How does a small protein cover a surface where greasy and charged side chains sit side by side? This site on a flagellar FlbD family protein is mostly helical, with leucines and valines interspersed among acidic and basic residues and a short strand alongside. A binder has to bury nonpolar surface without leaving polar groups cut off from both water and a partner.

Target sequence: MIEVTRLNGNPMLLNSDLVKTAEASPDTMVTLITGEKLIVKETCAEILERVLDYRAKLLSAVARRLPPGVNLERVVSLISLQNPEGPDKVDPPSSRRSDSR

Starting design, an 84-residue minibinder: SNYDPDNNIPLPPRERRLIDKIINITEAIIKAIEKHMSGKKARRAVRVLKRIRRILRDLKAKKGSIPAALRAIAAGIRELIRIL

Computed backbone of the complex, before any changes:
Amino acid sequence: MIEVTRLNGNPMLLNSDLVKTAEASPDTMVTLITGEKLIVKETCAEILERVLDYRAKLLSAVARRLPPGVNLERVVSLISLQNPEGPDKVDPPSSRRSDSR
Amino acid sequence: SNYDPDNNIPLPPRERRLIDKIINITEAIIKAIEKHMSGKKARRAVRVLKRIRRILRDLKAKKGSIPAALRAIAAGIRELIRIL
């Protein structure tokens, strides 16, 4: 599942396994293999990036299913890079937001 | 032939780096399984992982359909989850 934004600004989760095509003009129209069409604010490049990032997260989850005692040091390092502490998931520093109370 | 190239998402540097990241994760899992696991589960998991790695390398080289490659990778990951 990847997060995308409808034209009204509402977030939604999209099953990226169902994506057949994505076309820009001027917003992105996503056509699912079911024939269903969605219009989202993300660009085609942003959608591809989120699909690839989701694939990386799933592979990292596979690594966590390995038997106990398996040395995952390198995989754990790659998992940390895959799950960035991005500003859209975490409150930014107060100076950045300028939230004074 | 395959996926419509006019509808392909371009492979800018960020997407190429993400593909490399996924290849690296795949290789790390293969190495971990080969070093620490044995038996039919391990062999089957490595076979699926090597197939995923091949698809990712082809995708980076712009060989074949991008949506078909992404769906094949997703199918491979689902198979891995069932094996492991």
């Amino acid at each position: 599942m990847i997060e995308v934004t409808r034209l009204n600004g509402n977030p939604m989760l999209l099953n990226s396994d169902l994506v057949k095509t994505a076309e820009a003009s001027p917003d992105t129209m996503v056509t699912l293999i079911t024939g269903e069409k969605l219009i989202v604010k993300e660009t085609c490049a942003e959608i591809l990036e989120r699909v690839l990032d989701y694939r990386a997260k799933l592979l990292s989850a596979v690594a966590r299913r390995l038997p106990p005692g398996v040395n995952l040091e390198r995989v754990v390092s790659l998992i940390s890079l895959q799950n960035p502490e991005g500003p859209d998931k975490v409150d930014p520093p107060s100076s950045r937001r300028s939230d004074s109370r | 032939s395959n996926y419509d190239p006019d509808n392909n998402i371009p492979l800018p540097p960020r997407e190429r780096r993400l593909i490399d990241k996924i290849i690296n994760i795949t290789e790390a899992i293969i190495k971990a399984i080969e070093k620490h696991m044995s038996g039919k589960k391990a062999r089957r998991a490595v076979r699926v992982l090597k197939r995923i790695r091949r698809i990712l390398r082809d995708l980076k080289a712009k060989k074949g359909s991008i949506p078909a490659a992404l769906r094949a990778i997703a199918a491979g990951i689902r198979e891995l989850i069932r094996i492991l």

All structures and binding changes here are computed predictions, not experimental observations. The binder meets the target mainly through its helices 1 and 3. Every mutation is in the binder, and each step is made on the current lead and compared with it.

Step 1 is P67F, in helix 3, where the proline only grazes target V19 and K20. Scored P67F. Predicted verdict: gain, and it becomes the current lead. The phenylalanine rests against target V19, K20, T21, A22 and I47. The benefit need not come from that extra packing, since simply replacing proline may suit the backbone here.

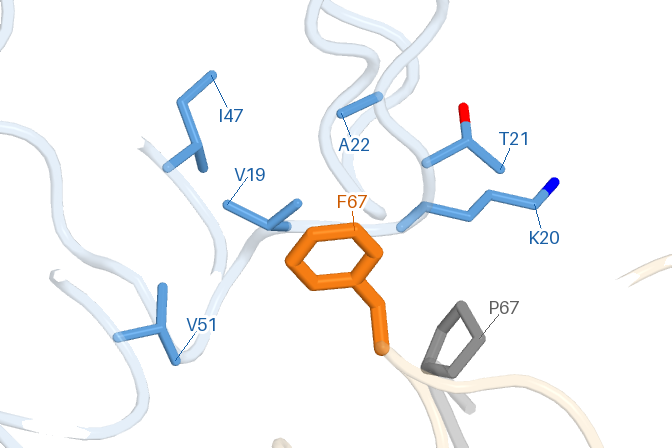
P67F beside target V19, K20, T21, A22 and I47, with the old side chain gray, the new one orange and target residues blue. Here and below, any dashes link polar atoms that lie close in one sampled model; only those that persist from model to model count as bonds in the text.

Step 2 pairs L18K in helix 1 with F67H. The leucine lies against target E49 and L52, and the phenylalanine covers the patch just described. If this pair goes ahead, the current lead is expected to remain the better binder, so it stays. Binder K18 adds salt bridges to target E49 and D53, while the histidine loses target A22 and I47. Reduced hydrophobic character at either position could be responsible.

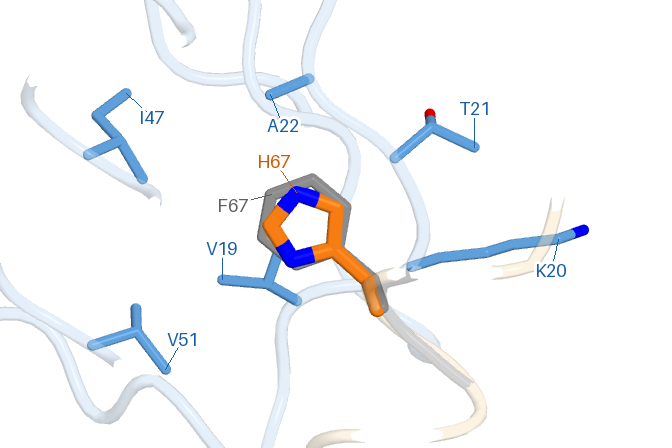
F67H with target V19, K20, T21, A22 and I47.

Step 3 is H36N, at the end of helix 1, where the histidine touches target V70. Looked at H36N today. Predicted call: essentially no effect on binding, and the lead is unchanged. Asparagine touches the same valine, suggesting that this contact does not require a ring.

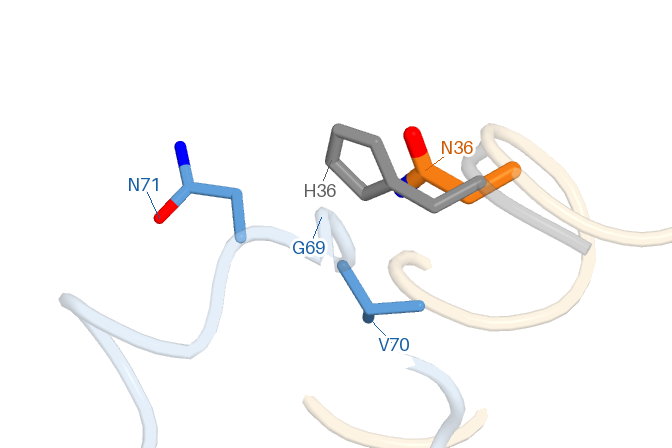
H36N near target G69, V70 and N71.

Step 4 combines I25V in helix 1 with L80F in helix 3. The isoleucine contacts target L59 and L78, and the leucine contacts target V62. Scored the pair. Predicted verdict: a large loss, and neither is kept. The variant has no reliably modelled placement on the target, so its contacts cannot be read. Valine may leave a gap, or phenylalanine may crowd its neighbors, but the effects cannot be separated.

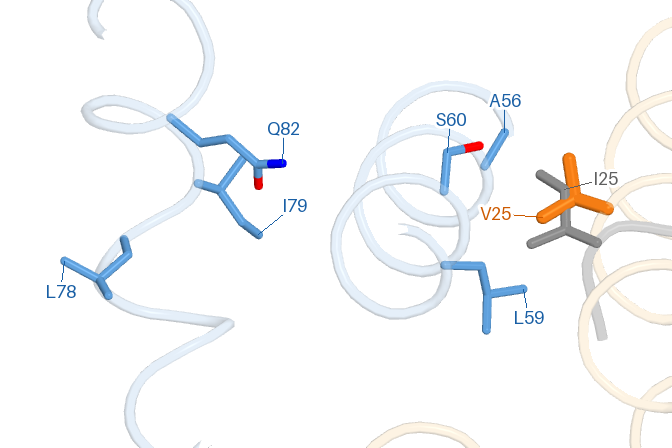
I25V with target A56, L59 and L78.

Step 5 is E15A, in helix 1, where the glutamate lies against target L48 and L52. If E15A goes ahead, the current lead is predicted to be outperformed, so the mutation is carried forward with P67F. Alanine keeps the contact with target L48, and binder L70 now reaches target L52. A plausible reason is that a carboxylate is poorly suited to a spot beside two leucines and near the target's acidic E49.

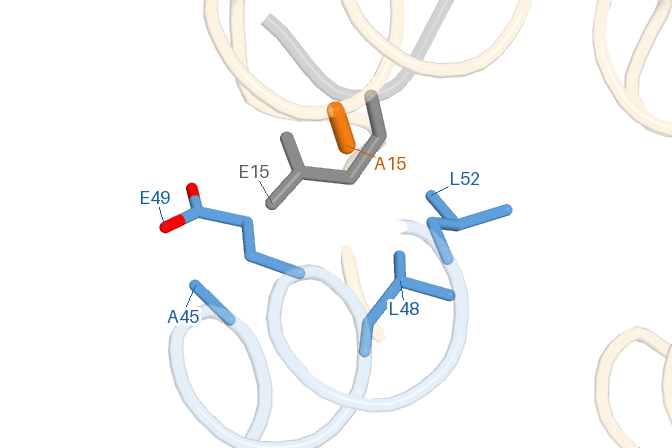
E15A among target A45, L48, E49 and L52.

Step 6 brings I22N in helix 1 together with I73Q in helix 3. Binder I22 touches target L52 and A56, while binder I73 leans on target R55. Looked at both today. Predicted call: greatly enhances binding, and both join the current lead. The asparagine hydrogen-bonds to the backbone of target L52 and A56 and fits against target R55, A56 and L59. The glutamine stays against target R55 and adds a hydrogen bond to it. Polar groups can repay the cost of leaving water when they find well-placed partners, which probably happens here, although neither mutation can be credited alone.

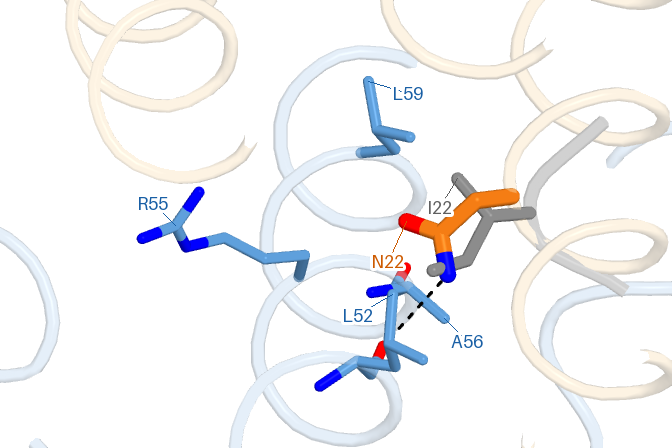
I22N with target L52, R55, A56 and L59.

Step 7 is R14K, in helix 1, where the arginine rests on target E49. Scored R14K. Predicted verdict: neutral, so arginine stays. Lysine preserves both the contact and the positive charge, which may be why the two are interchangeable beside this glutamate.

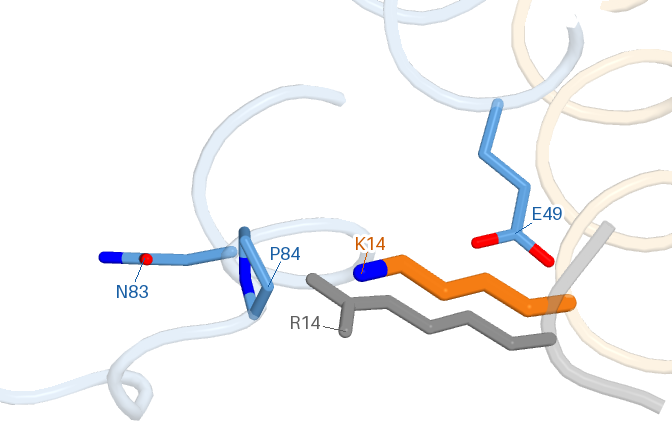
R14K near target E49, N83 and P84.

Step 8 is I81F, in helix 3, where the isoleucine only brushes target V62. If I81F goes ahead, the current lead is expected to be matched as a binder, and the mutation is set aside. The ring reaches target A61, V62 and R65, and a backbone hydrogen bond forms to that arginine, while binder A28 loses target R74. The added contacts bring no clear advantage.

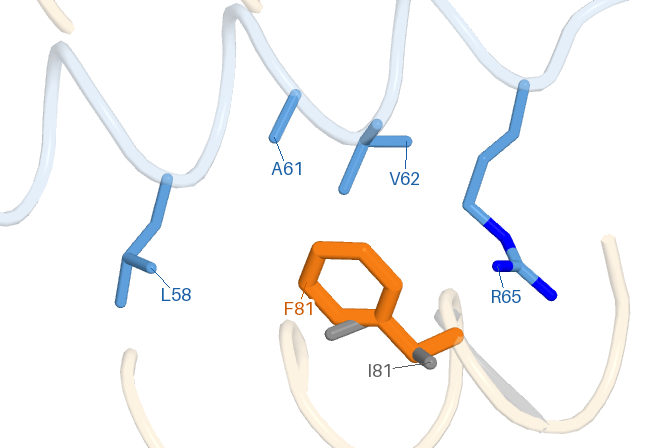
I81F with target L58, A61, V62 and R65.

Step 9 is R71P, in helix 3. The arginine lies against target D17 and I33 and hydrogen-bonds to the backbone of target V19. Looked at R71P today. Predicted call: reduces binding, so the lead stands. Proline makes only glancing contact with target V19 and K20, though binder L70 picks up target L48. Losing the arginine's hydrogen bond and packing is the likely cost, and proline may also strain the helix.

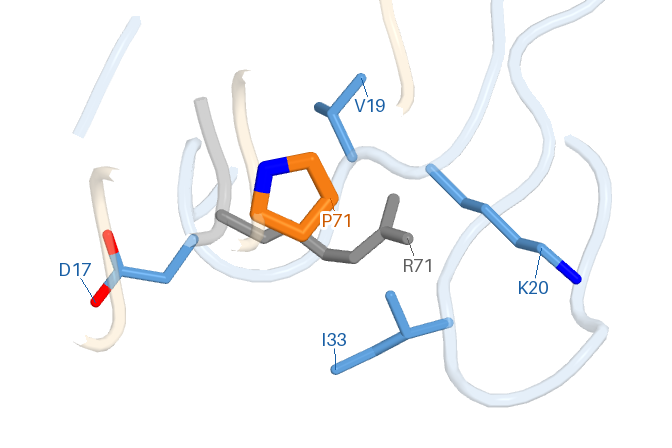
R71P beside target D17, V19, K20 and I33.

Step 10 is A74G, in helix 3, where the alanine touches target D17. Scored A74G. Predicted verdict: neutral, and alanine is retained. Glycine scarcely reaches target D17 and R55, while binder I81 settles against target V62. The methyl group appears to contribute little, or its loss is offset.

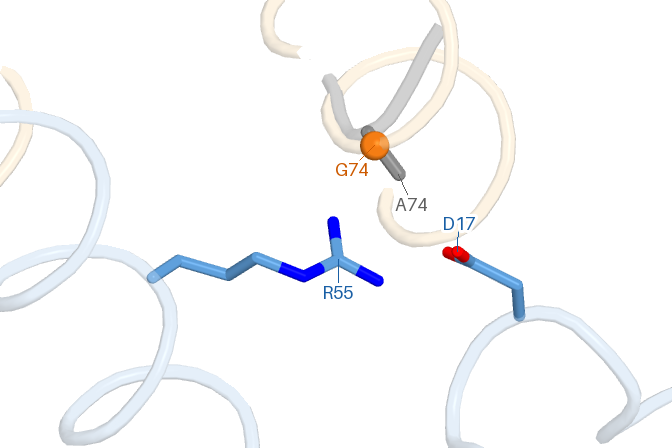
A74G with target D17 and R55.

Step 11 is P5E, in the binder's opening loop, where the proline sits on target T21 and E23. If P5E goes ahead, the prediction is a match for the current lead, which stays. Glutamate finds no stable partner, and binder A28 and L80 lose target R74 and V62, respectively. This suggests that the loop's contact with the strand is dispensable.

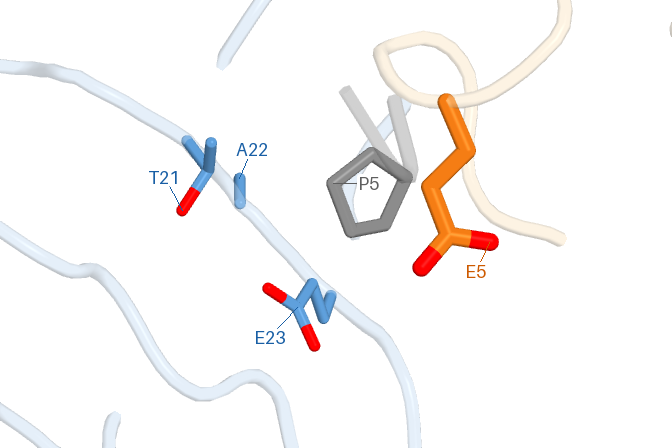
P5E near target T21, A22 and E23.

Step 12 is P12S, in the loop before helix 1, where the proline touches target A45. Looked at P12S today. Predicted call: leaves binding about the same, and it is not adopted. Serine hydrogen-bonds to target E49, and binder I66 replaces binder A15 against target L48. These changes may amount to an even trade.

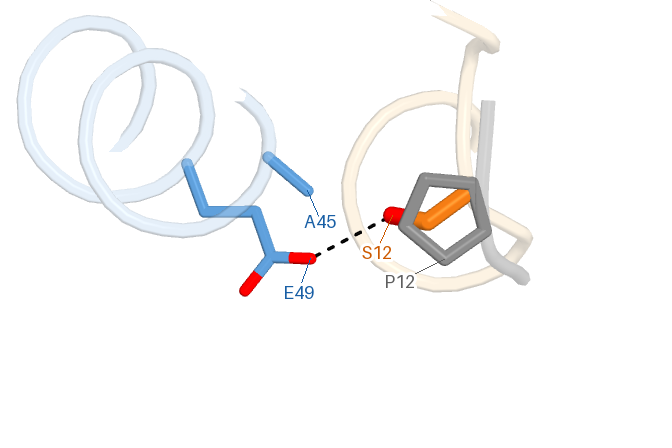
P12S with target A45 and E49.

Step 13 is R71E, again replacing the arginine that contacts target D17, I33 and the V19 backbone. Scored R71E. Predicted verdict: loss, so arginine remains. Glutamate only skims target K20 and I33. Elsewhere, binder I66 gains target L48 and binder A28 loses target R74. Like proline, glutamate has no side-chain hydrogen-bond donor, so both results point to the arginine's lost interactions. A negative charge near target D17 may add to the cost.

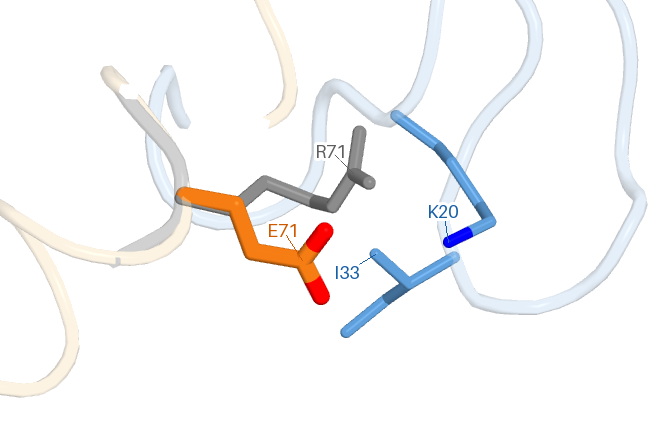
R71E with target K20 and I33, the old binder laid onto the new pose.

Step 14 combines A28E in helix 1 with F67Y in helix 3. The alanine contacts target R74 and V75, and the phenylalanine contacts target V19, T21, A22 and I47. If the pair goes ahead, the current lead is predicted to be equalled, so neither is kept. Glutamate lies against target R74 and L78, and tyrosine against target V19, K20 and A22. Both positions seem tolerant, although opposing effects could cancel.

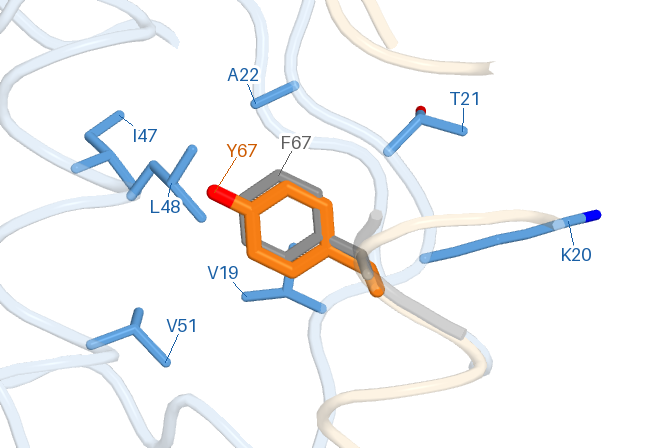
F67Y among target V19, K20, T21, A22 and I47.

Step 15 pairs I9V with F67A. The isoleucine, in a loop, has no consistent target contact, while the ring covers target V19, T21, A22 and I47. Looked at the pair today. Predicted call: little change in binding, and the lead holds. Valine also lacks a steady partner, alanine just grazes target V19 and K20, and binder A28 loses target R74. Unless I9V compensates, the ring is unnecessary in this lead, which suggests that step 1 owes much to removing proline.

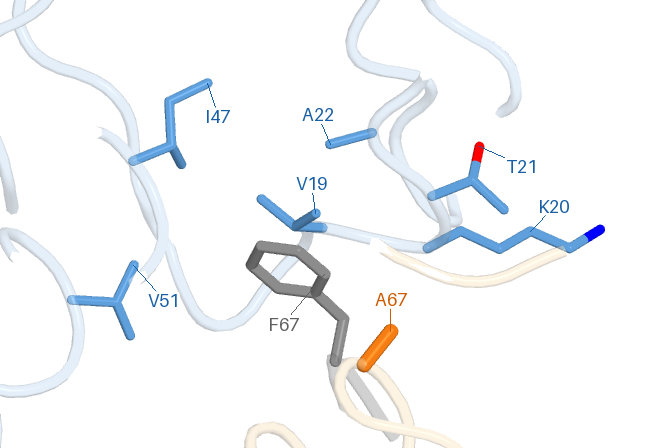
F67A with target V19, K20, T21, A22 and I47.

Step 16 is I77Y, in helix 3, where the isoleucine nestles against target L58 and L59. Scored I77Y. Predicted verdict: a large loss, and isoleucine stays. Tyrosine touches both leucines and target R55, but binder N22 loses its packing against target R55 and A56 and its hydrogen bond to the latter's backbone. A new salt bridge from binder R14 to target D53 and a contact from binder I25 to target I79 do not make up for it. The bulky ring probably disturbs the fit of the neighboring binder helix.

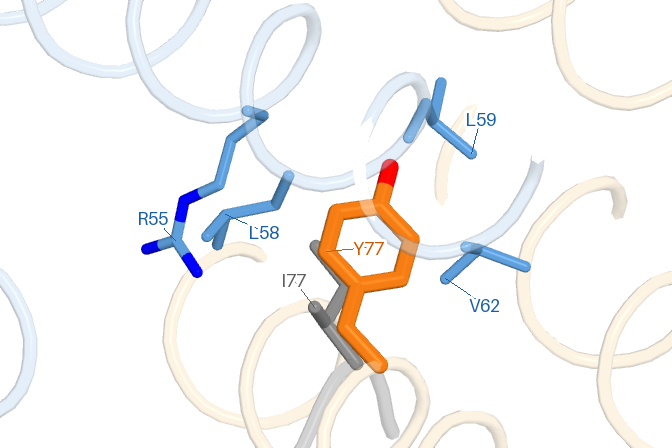
I77Y beside target R55, L58, L59 and V62.

Step 17 is R78H, in helix 3, where the arginine forms a salt bridge with target D17. If R78H goes ahead, the current lead is expected to be matched, so it is left as it is. Histidine hydrogen-bonds to the same aspartate, and binder A28 loses target R74. One polar interaction seems able to stand in for the other.

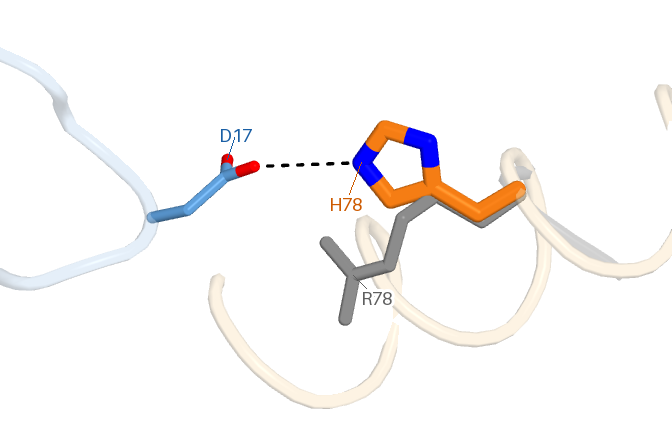
R78H with target D17.

Step 18 is Q73E, in helix 3, where the glutamine lies along target R55 and hydrogen-bonds to it. Looked at Q73E today. Predicted call: no appreciable change in binding, and glutamine is retained. Glutamate keeps the packing and forms a salt bridge with that arginine, while binder A28 again loses target R74. The added attraction may be balanced by the greater cost of stripping water from a charge.

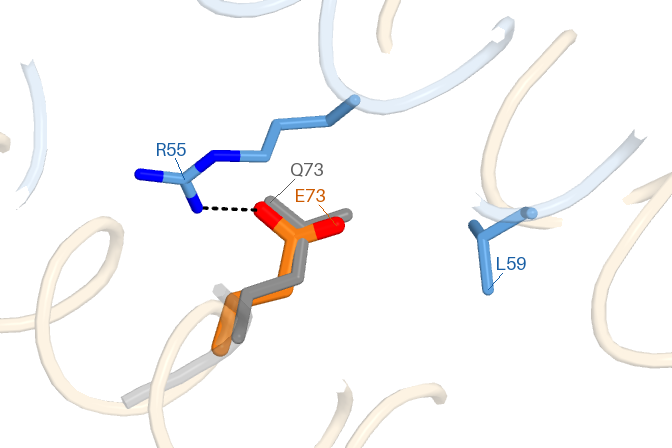
Q73E near target R55 and L59.

Step 19 is K21R, in helix 1, where the lysine makes only faint contact with target L78 and Q82. Scored K21R. Predicted verdict: neutral, so lysine stays. Arginine forms a salt bridge with target D53 and touches target A56, while binder A28 loses target R74. Competition from water may leave the new ion pair worth little.

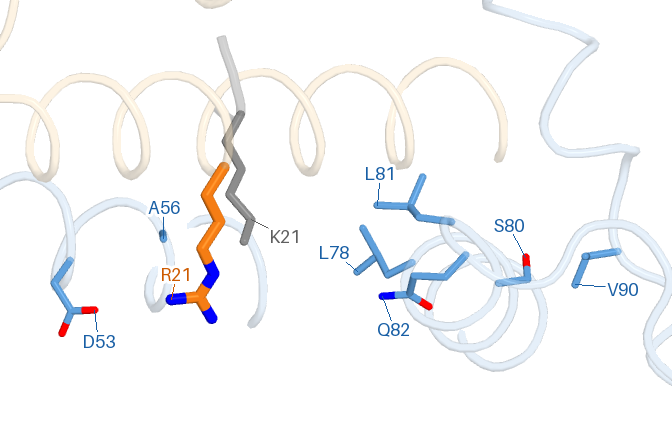
K21R with target D53, A56, L78 and Q82.

The best design of the series carries E15A, I22N, P67F and I73Q. It is predicted to bind far better than the start, and its interface is modelled with confidence.

Final sequence: SNYDPDNNIPLPPRARRLIDKNINITEAIIKAIEKHMSGKKARRAVRVLKRIRRILRDLKAKKGSIFAALRAQAAGIRELIRIL

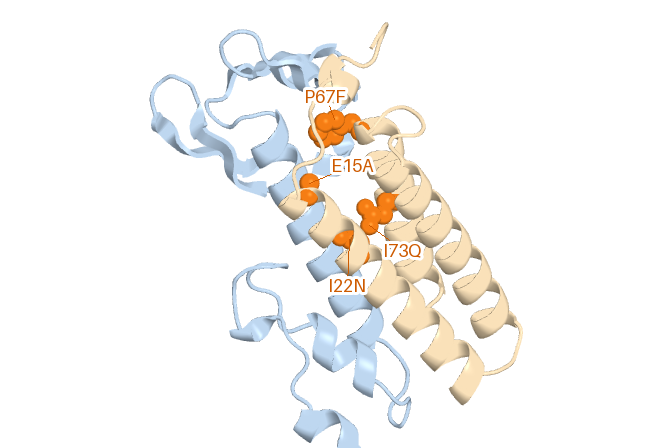
The whole final complex, with the target pale blue, the binder pale orange and the side chains that differ from the start as orange spheres.

The predictions favor a binder that lays two helices along the target's nonpolar stretch from L48 to L66, with polar groups placed where they have partners. At the center, they favor the combination of binder N22, bonded to the backbone of target L52 and A56, and glutamine or glutamate at binder position 73, facing target R55. Around these, they favor a small uncharged residue at binder position 15 and isoleucine at 77, with binder R71 reaching the target V19 backbone. Binder L18, I25 and L80 supply aliphatic packing that seems worth keeping, though each is tested only in a pair. Binder position 67 does better with phenylalanine than proline, and appears to accept tyrosine or alanine too.

On the binder, the predictions disfavor glutamate at 15, tyrosine at 77, proline or glutamate at 71, and the pairs I25V with L80F and L18K with F67H. Extra contacts from binder positions 12, 21 and 81 bring no clear predicted gain, so preserving the central fit takes priority over adding interactions around it.